# Designing an antibody Fv against large ribosomal subunit protein bL27c

The target, bL27c: MAHKKGSGSTKNGRDSRSKRLGIKKYGGQTVKSGNIIIRQRGMKFKAGLNTKSGKDDTLFATANGIVFFKKRKNKPTTVDIILS

The starting Fv, numbered sequentially along each chain: VH: EVQLQESGPSLVKPSQTLSLTCSVTGDSVDSYQWSWIRKFPGNKLEYMGYIAVFDYLSYHPSLKSRISITRDTSKNQYYLQLNSVTTEDTATYYCAREFPDYWGQGTSVTVSS VL: DIVLTQSPATLSVTPGDSVSLSCRASQSGISLKHWYQQKSHESPRLLIKYASTLDSGIPSRFSGSGSGTDFTLSINSVETEDFGMYFCQQFSNSIMTFGGGTKLEIK

Co-folded model of the target and the binder:
Amino acid sequence: MAHKKGSGSTKNGRDSRSKRLGIKKYGGQTVKSGNIIIRQRGMKFKAGLNTKSGKDDTLFATANGIVFFKKRKNKPTTVDIILS
Amino acid sequence: EVQLQESGPSLVKPSQTLSLTCSVTGDSVDSYQWSWIRKFPGNKLEYMGYIAVFDYLSYHPSLKSRISITRDTSKNQYYLQLNSVTTEDTATYYCAREFPDYWGQGTSVTVSS
Amino acid sequence: DIVLTQSPATLSVTPGDSVSLSCRASQSGISLKHWYQQKSHESPRLLIKYASTLDSGIPSRFSGSGSGTDFTLSINSVETEDFGMYFCQQFSNSIMTFGGGTKLEIK
């Protein structure tokens, strides 16, 4: 087994669940309905075309297509899915 | 209005690196997607790659070993480097935004001894 | 590996004729499906978005149609300013692809 003796008391990775925050699908990437695009706390990114936010502020695709990020001056970045 | 302008050398020798600059006005280079596209003699267009938000990069597979796209937000510019050029890289090079919905004027580059 | 095949390669017409330009993708799952015009010594110009939506400022004689892998640009009553190259385009998996072009020229 590889080098797993971190300085902490944890023997195995404690949180290997998919709750890590961040962008999961970048601009230009293809997605299917239900794919998670962004895991976030708070609405730093807003749902746009063919996306929806979940109870935990996760943004996910509601259709198949391509991810696009649209940023406008002084407005939150919006995530759109452009249909295939 | 968004405007893009390419600049750089018009002549590059084989085996050298082609370096081009796209100067952008009317929008920020740290937003959207910013592409490099070239047109060969014979009117064929080739997508080369783009840089998007959070420095996400996409390169055409045929160019992955030779291409680099970067940006400088303080100058509102983004750049193309294409290493080890050959005469087959002779083309008009365009920078472009997003879909593309805006194109630069294009800059002609000849690769020749 | 998506190839867009445009046909015909050259279309020779008289002003006033109506024409259709074809684009066919080698695979399904393509997106955007834009059309571009490029006249001599100019940059490409976006004409049609999403297969069928005219871009702002484009004359209504241009139209687009199609679904899936086949889409078409139509010009109703070609004008002298319409001669030039026309390219179709798709976007999928972070890769953009252009068709080989159709040259619209005066007969």
């Amino acid at each position: 087994m590889a080098h797993k003796k971190g300085s902490g008391s944890t023997k195995n990775g404690r949180d290997s669940r998919s709750k890590r925050l961040g962008i999961k699908k970048y601009g230009g990437q293809t997605v299917k309905s239900g794919n998670i695009i962004i895991r976030q706390r708070g609405m730093k990114f807003k749902a746009g075309l063919n996306t929806k936010s979940g109870k935990d502020d996760t943004l996910f695709a509601t259709a198949n297509g391509i991810v696009f990020f649209k940023k406008r001056k002084n407005k939150p970045t919006t995530v759109d899915i452009i249909l295939s | 209005e968004v405007q893009l302008q390419e600049s750089g050398p018009s002549l590059v020798k084989p085996s050298q690196t082609l370096s081009l600059t796209c100067s952008v006005t009317g929008d920020s280079v740290d937003s959207y997607q910013w592409s490099w596209i070239r047109k060969f003699p014979g009117n064929k267009l080739e997508y080369m790659g783009y840089i998007a938000v959070f420095d996400y990069l996409s390169y055409h597979p045929s160019l992955k070993s030779r291409i680099s796209i970067t940006r400088d937000t303080s100058k509102n510019q983004y750049y193309l480097q294409l290493n080890s050029v050959t005469t087959e890289d002779t083309a008009t090079y365009y920078c472009a935004r997003e879909f593309p919905d805006y194109w630069g004027q294009g800059t002609s580059v000849t690769v020749s001894s | 590996d998506i190839v867009l095949t445009q046909s015909p390669a050259t279309l020779s017409v008289t002003p006033g004729d109506s024409v259709s330009l074809s684009c066919r993708a080698s695979q399904s799952g393509i997106s955007l499906k834009h059309w571009y015009q490029q006249k001599s010594h100019e940059s490409p110009r976006l004409l049609i978005k999403y297969a069928s939506t005219l871009d702002s400022g484009i004359p209504s004689r241009f139209s687009g149609s199609g679904s899936g892998t086949d889409f078409t640009l139509s010009i109703n009553s070609v004008e002298t300013e319409d001669f030039g190259m026309y390219f179709c385009q798709q976007f999928s998996n972070s890769i953009m692809t252009f068709g080989g072009g159709t040259k619209l020229e005066i007969k």

All structures and binding effects here are model predictions, and experiments might show something different.

## The light chain and the target's Ile66 and Ile82

The first variant was VL p.Lys33Thr + VL p.Phe91Asn. VL Lys33 had no steady contact, while VL Phe91, in CDR-L3, lay against the target's Gly28, Ile66 and Phe68. The result was a large predicted loss, with no reliable pose. A small polar amide may be a poor substitute for a ring on such a hydrophobic patch.

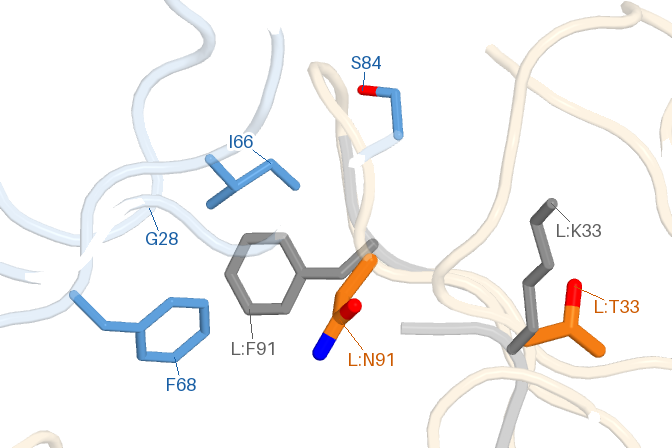
VL p.Phe91Asn + VL p.Lys33Thr overlaid on the earlier pose near target Gly28, Ile66 and Phe68, with old side chains gray, new ones orange and target residues blue. Each close-up shows one of several predicted models, with close polar atoms joined by dashes; a bond that most other predictions lack is treated as absent in the text.

VL p.Ser31Ile + VL p.Phe91Leu changed the same ring along with a CDR-L1 serine, which touched target Ile66 and hydrogen-bonded to the backbone of Ile82 and Leu83. Predicted binding was sharply reduced, and the complex could not be placed confidently. Leucine is greasy but not flat, and isoleucine has no hydroxyl; either could have mattered.

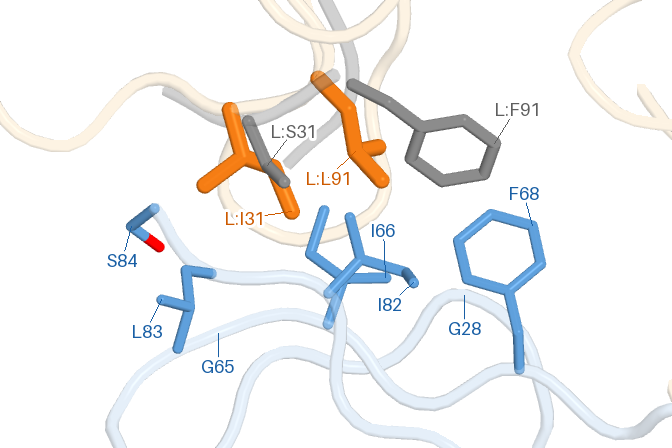
VL p.Ser31Ile + VL p.Phe91Leu overlaid on the earlier pose, with target Ile66, Phe68, Ile82 and Leu83.

VH p.Tyr50Ile + VL p.Ser31Leu replaced that serine again, plus a CDR-H2 tyrosine that hydrogen-bonded to the target's Gly27 backbone. The modelled interaction got much weaker. No dependable pose emerged, perhaps because polar contacts were removed from both chains at once.

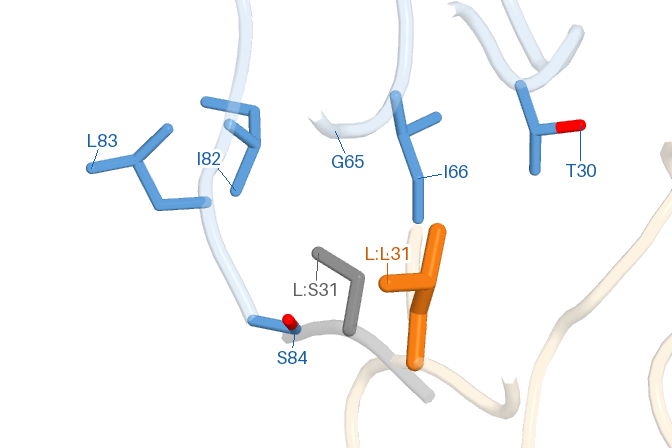
VL p.Ser31Leu beside target Ile66, Ile82 and Leu83.

In VH p.Ser31Gly + VL p.Tyr50Met, the old serine rested on target Lys71 and the old tyrosine on Ile82. Predicted binding was essentially unchanged. Both replacements only grazed the target, and VL Ser31 lost its backbone hydrogen bonds while gaining contact with target Ser84. These contacts appeared dispensable, so the starting design remained the current lead.

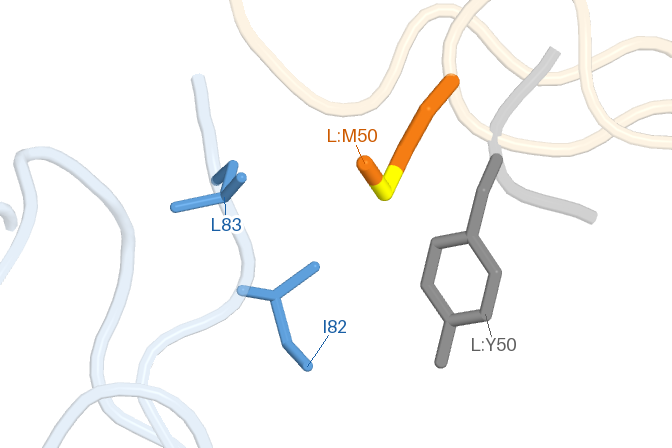
VL p.Tyr50Met beside target Ile82 and Leu83.

## Around the target's Phe68

Next came VH p.Gln33Phe + VL p.Ser92Tyr. The CDR-H1 glutamine touched target Phe68, and the serine brushed Thr30 and Ile66. This variant was predicted to bind more tightly and became the current lead. VH Phe33 covered target Gly27 and Gly28 as well as Phe68, whereas VL Tyr92 found no steady partner. Glycines leave backbone exposed for a flat ring to rest on, a plausible but unisolated source of the gain. Elsewhere, VH Tyr56 gained a hydrogen bond to target Gln29 and VL Ile30 reached Thr30 and Gly65, while VL Ser31 let go of Ile66, Ile82 and Leu83.

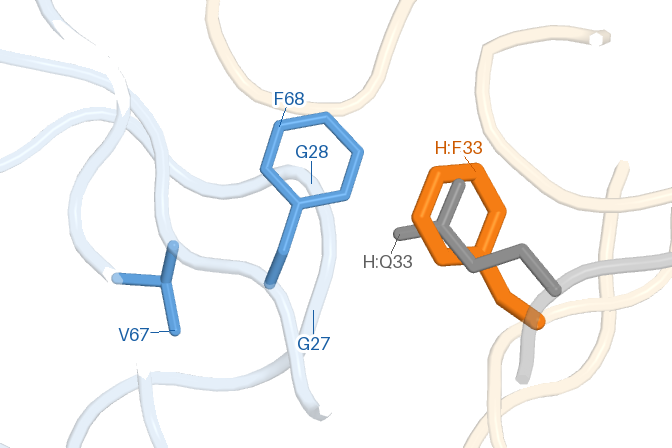
VH p.Gln33Phe with target Gly27, Gly28 and Phe68.

VH p.Tyr50Val + VH p.Phe99Ala shrank the tyrosine bonded to target Gly27 and a CDR-H3 ring lying on Phe68. The pair was predicted to be very harmful, and its pose was unresolved. Removing two aromatics together may have left too little surface to seat the target.

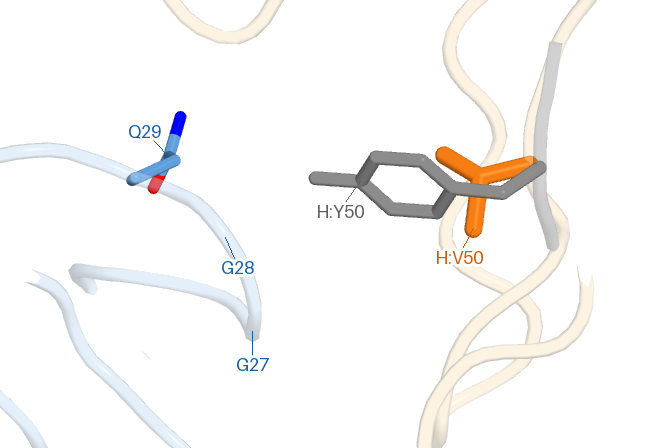
VH p.Tyr50Val overlaid on the earlier pose, near target Gly27, Gly28 and Gln29.

VL p.Phe91Leu + VL p.Tyr92Ser altered the ring on target Gly28 and Phe68 and its neighbor, which had no steady contact. A large predicted loss followed, again without a trustworthy pose. Since the starting design had held its pose with VL Ser92, suspicion fell mainly on the leucine.

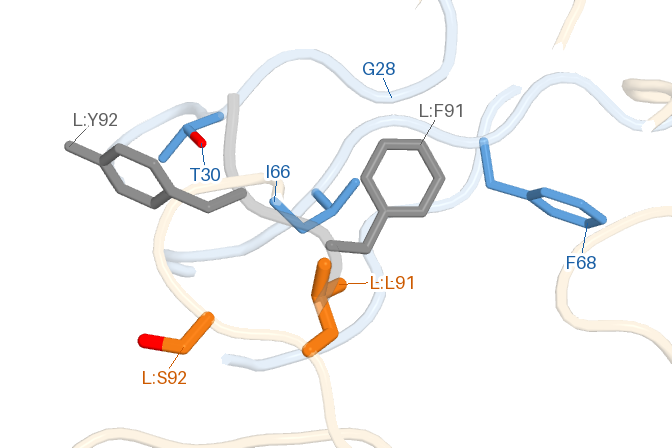
VL p.Phe91Leu + VL p.Tyr92Ser with target Gly28, Thr30, Ile66 and Phe68.

VH p.Tyr32Trp + VH p.Phe99Leu also changed the ring on target Phe68, together with a tyrosine that touched Lys70 and Lys71 and bonded to the latter's backbone. The pair was predicted to be harmless, though no better than the current lead. VH Trp32 barely reached target Lys70, and VH Leu99 had no steady contact, suggesting that neither original ring was essential.

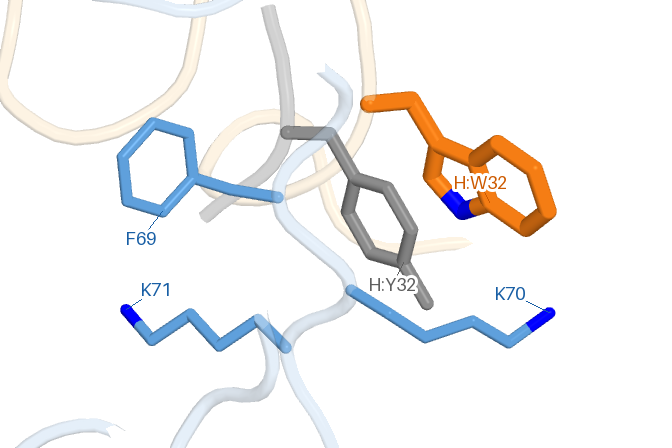
VH p.Tyr32Trp near target Phe69, Lys70 and Lys71.

For VL p.Leu32Trp + VL p.Tyr50Phe, the leucine had been touching target Ile66, Phe68 and Ile82, and the tyrosine Ile82. The modelled interaction stayed about as strong, and the current lead was kept. Both replacements preserved those contacts, and VL Trp32 added a hydrogen bond to the target's Ile82 backbone. Losses across the interface may have offset it: hydrogen bonds from VH Tyr32 and VH Tyr56, and VH Phe99's contact with target Phe68.

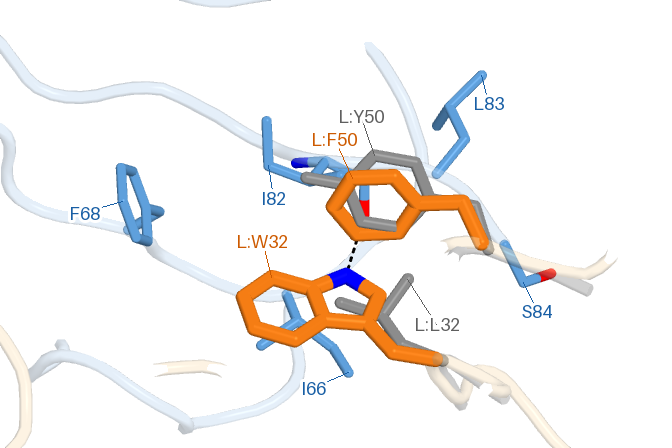
VL p.Leu32Trp + VL p.Tyr50Phe beside target Ile66, Phe68 and Ile82.

## The target's Phe69 and Thr30

VH p.Val53Leu + VL p.Asn93Asp involved a CDR-H2 valine on target Phe69 and a CDR-L3 asparagine that by then only skimmed Gly28 and Thr30. Predicted binding was improved, making this the current lead. VH Leu53 stayed on target Phe69, and VL Asp93 settled against Thr30 with hydrogen bonds involving the backbone. VH Phe54 also gained contact with target Tyr26 and Phe69, although VL Phe91 left Phe68. A snugger fit at either site could explain the gain.

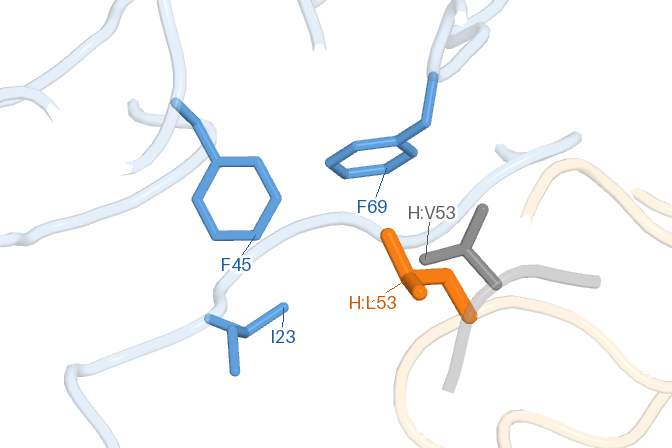
VH p.Val53Leu with target Ile23, Phe45 and Phe69.

In VL p.Lys33Leu + VL p.Phe91His, the lysine had grazed target Ser84 and the phenylalanine had rested on Gly28. The variant was predicted to bind far more weakly. VL Leu33 made no steady contact, yet VL His91 touched target Gly28 and Ile66 and bonded to the Gly28 backbone. Burying a polar ring may have been costly, and VH Tyr56, VL Ile30 and VL Leu32 each lost a contact.

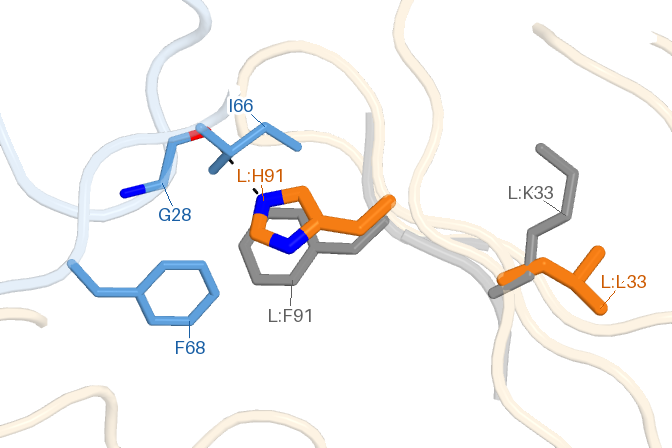
VL p.Phe91His + VL p.Lys33Leu with target Gly28, Ile66 and Phe68.

VH p.Tyr32Glu + VL p.Ile95Arg replaced a tyrosine leaning on target Lys71 and an isoleucine without a steady partner. This brought a predicted gain and became the current lead. VH Glu32 hydrogen-bonded to the backbone of target Gly27 and Phe69 and lay against Phe68 and Phe69, while VL Arg95 made no steady contact. A carboxylate accepts hydrogen bonds well from exposed backbone amides, which may have outweighed contacts lost by VH Phe33, VL Ser31 and VL Leu32. The arginine's share remained unknown.

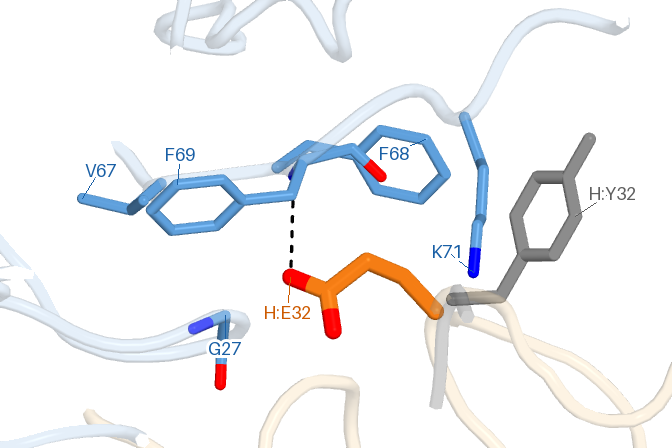
VH p.Tyr32Glu with target Gly27, Phe68, Phe69 and Lys71.

VH p.Leu53Arg + VL p.Asp93Tyr changed the leucine on target Phe69 and Lys71 and the aspartate bonded to the Thr30 backbone. Predicted binding fell steeply, leaving no credible pose. Arginine would put positive charge near target Lys71, and tyrosine might crowd Thr30, but the two effects could not be separated.

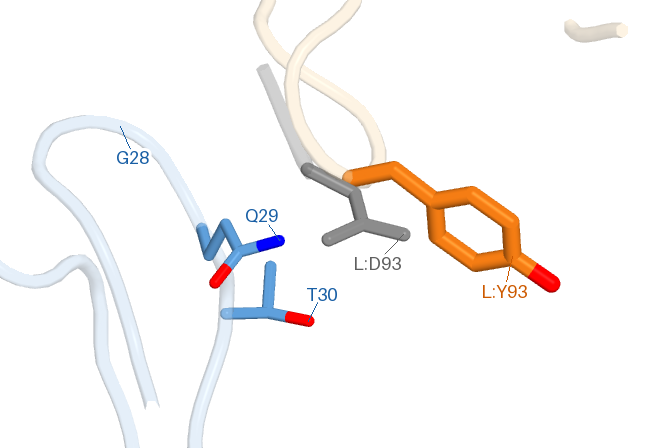
VL p.Asp93Tyr overlaid on the earlier pose, near target Gly28, Gln29 and Thr30.

## Along the target's Gly27 to Thr30

Both residues replaced in VH p.Glu32Leu + VH p.Tyr50Leu hydrogen-bonded to the target's Gly27 backbone, and the glutamate also engaged Phe68 and Phe69. The modelled interaction got far weaker. VH Leu32 scarcely touched target Phe69, and VH Leu50 had no steady contact. Neither side chain could hydrogen-bond, which probably left that backbone unsatisfied.

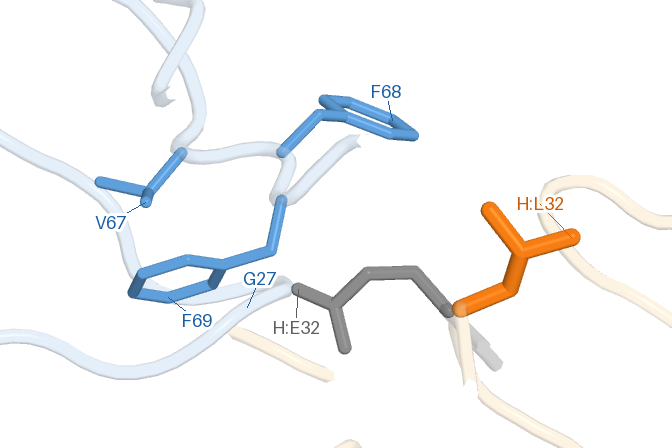
VH p.Glu32Leu near target Gly27, Phe68 and Phe69.

VL p.Phe91Ser + VL p.Asp93His swapped the ring on target Gly28 and Ile66 and the aspartate on Thr30. Predicted binding was reduced. VL Ser91 only brushed target Ile66, and VL His93 kept just a hydrogen bond through its own backbone to Thr30. VH Phe99 gained contact with target Ile66, but apparently could not make up for the lost packing.

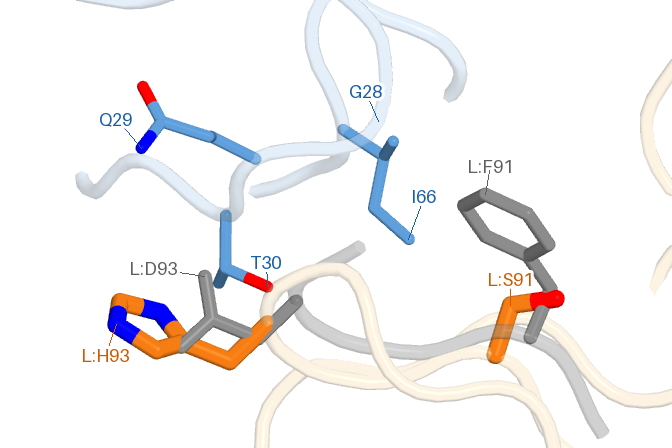
VL p.Asp93His + VL p.Phe91Ser with target Gly28, Thr30 and Ile66.

VH p.Leu53Val + VL p.Asp93Asn restored the starting residues at positions touching target Phe69 and Lys71, and Thr30, respectively. There was no clear predicted gain or loss, and the current lead stayed. Valine kept both contacts, asparagine still bonded to target Thr30, and VH Phe33 regained Gly28. The earlier benefit of the opposite swap therefore seemed to depend on the surrounding sequence.

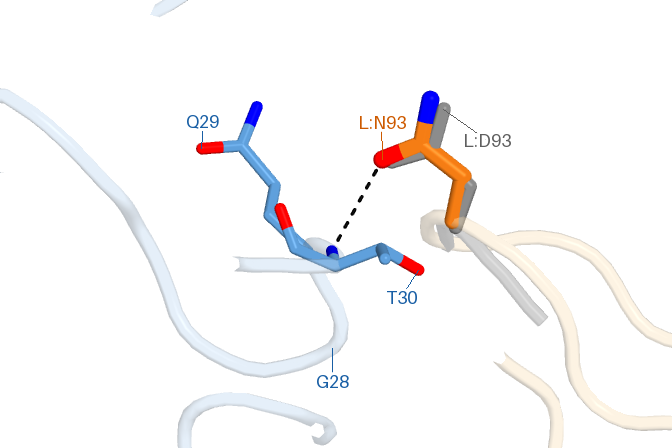
VL p.Asp93Asn beside target Gly28, Gln29 and Thr30.

VH p.Tyr50Ile + VL p.Ile30Gln replaced the tyrosine bonded to target Gly27 and an isoleucine spanning Thr30, Lys32, Asn64 and Gly65. Predicted binding was about the same, so neither mutation was kept. VH Ile50 had no steady contact and VL Gln30 retained only target Thr30 and Asn64, but VH Phe33 reached Gly28 and VL Ser94 gained hydrogen bonds to the Gly28 and Gln29 backbone. Earlier variants lacking VH Tyr50 had large predicted losses; here, VH Glu32 may have covered for it at target Gly27.

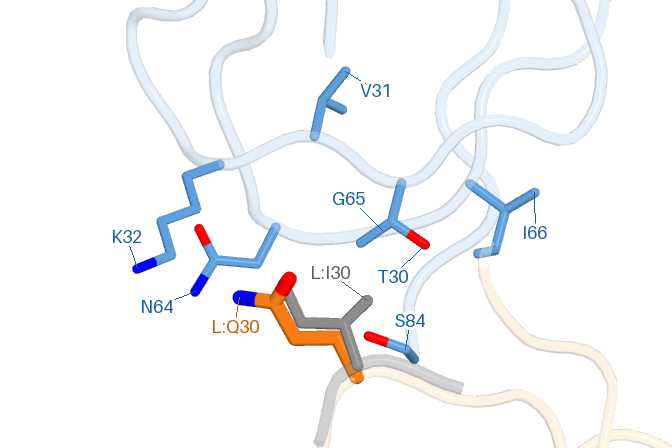
VL p.Ile30Gln near target Thr30, Lys32, Asn64 and Gly65.

## The interface as a whole

The best design carried VH p.Tyr32Glu + VH p.Gln33Phe + VH p.Val53Leu and VL p.Ser92Tyr + VL p.Asn93Asp + VL p.Ile95Arg. It had a confidently modelled interface and a large predicted gain over the start.

Its sequence: VH: EVQLQESGPSLVKPSQTLSLTCSVTGDSVDSEFWSWIRKFPGNKLEYMGYIALFDYLSYHPSLKSRISITRDTSKNQYYLQLNSVTTEDTATYYCAREFPDYWGQGTSVTVSS VL: DIVLTQSPATLSVTPGDSVSLSCRASQSGISLKHWYQQKSHESPRLLIKYASTLDSGIPSRFSGSGSGTDFTLSINSVETEDFGMYFCQQFYDSRMTFGGGTKLEIK

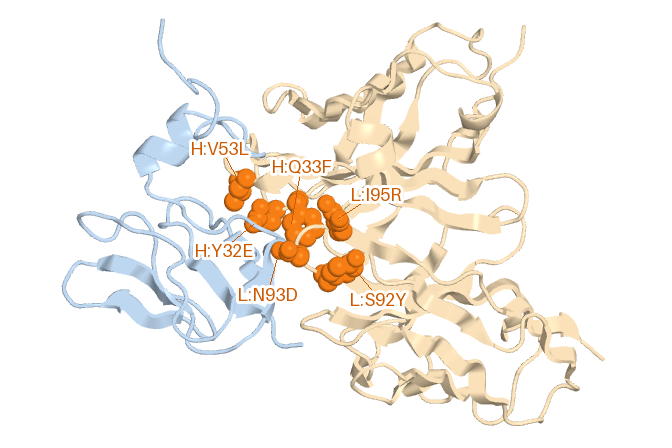
The final complex, with the target pale blue, the binder pale orange and side chains that differ from the start as orange spheres.

The predictions favored hydrophobic cover for the target's Ile66, Phe68 and Phe69, combined with polar partners for its exposed backbone. That meant phenylalanine at VL 91 over target Gly28 and Ile66, phenylalanine at VH 33 over Gly27 and Phe68, and glutamate at VH 32 for the Gly27 and Phe69 backbone. Leucine or valine suited VH 53, and aspartate or asparagine suited VL 93.

Around these, VH Phe54 and VH Tyr56 covered target Tyr26 and its surroundings, VH Asp30 formed a salt bridge with Lys71, and VL Ser94 paired backbones with Gly28, though none was mutated to test its role. VH 31, VL 32 and VL 50 tolerated the substitutions tried.

The predictions argued most consistently against replacing VL Phe91, since every variant that did so fared worse. They also disfavored stripping both hydrogen-bond partners from target Gly27 and, less certainly, bulky aliphatic residues at VL 31, arginine at VH 53 and aromatic rings at VL 93. Because all mutations came in pairs, each of these preferences remained an inference.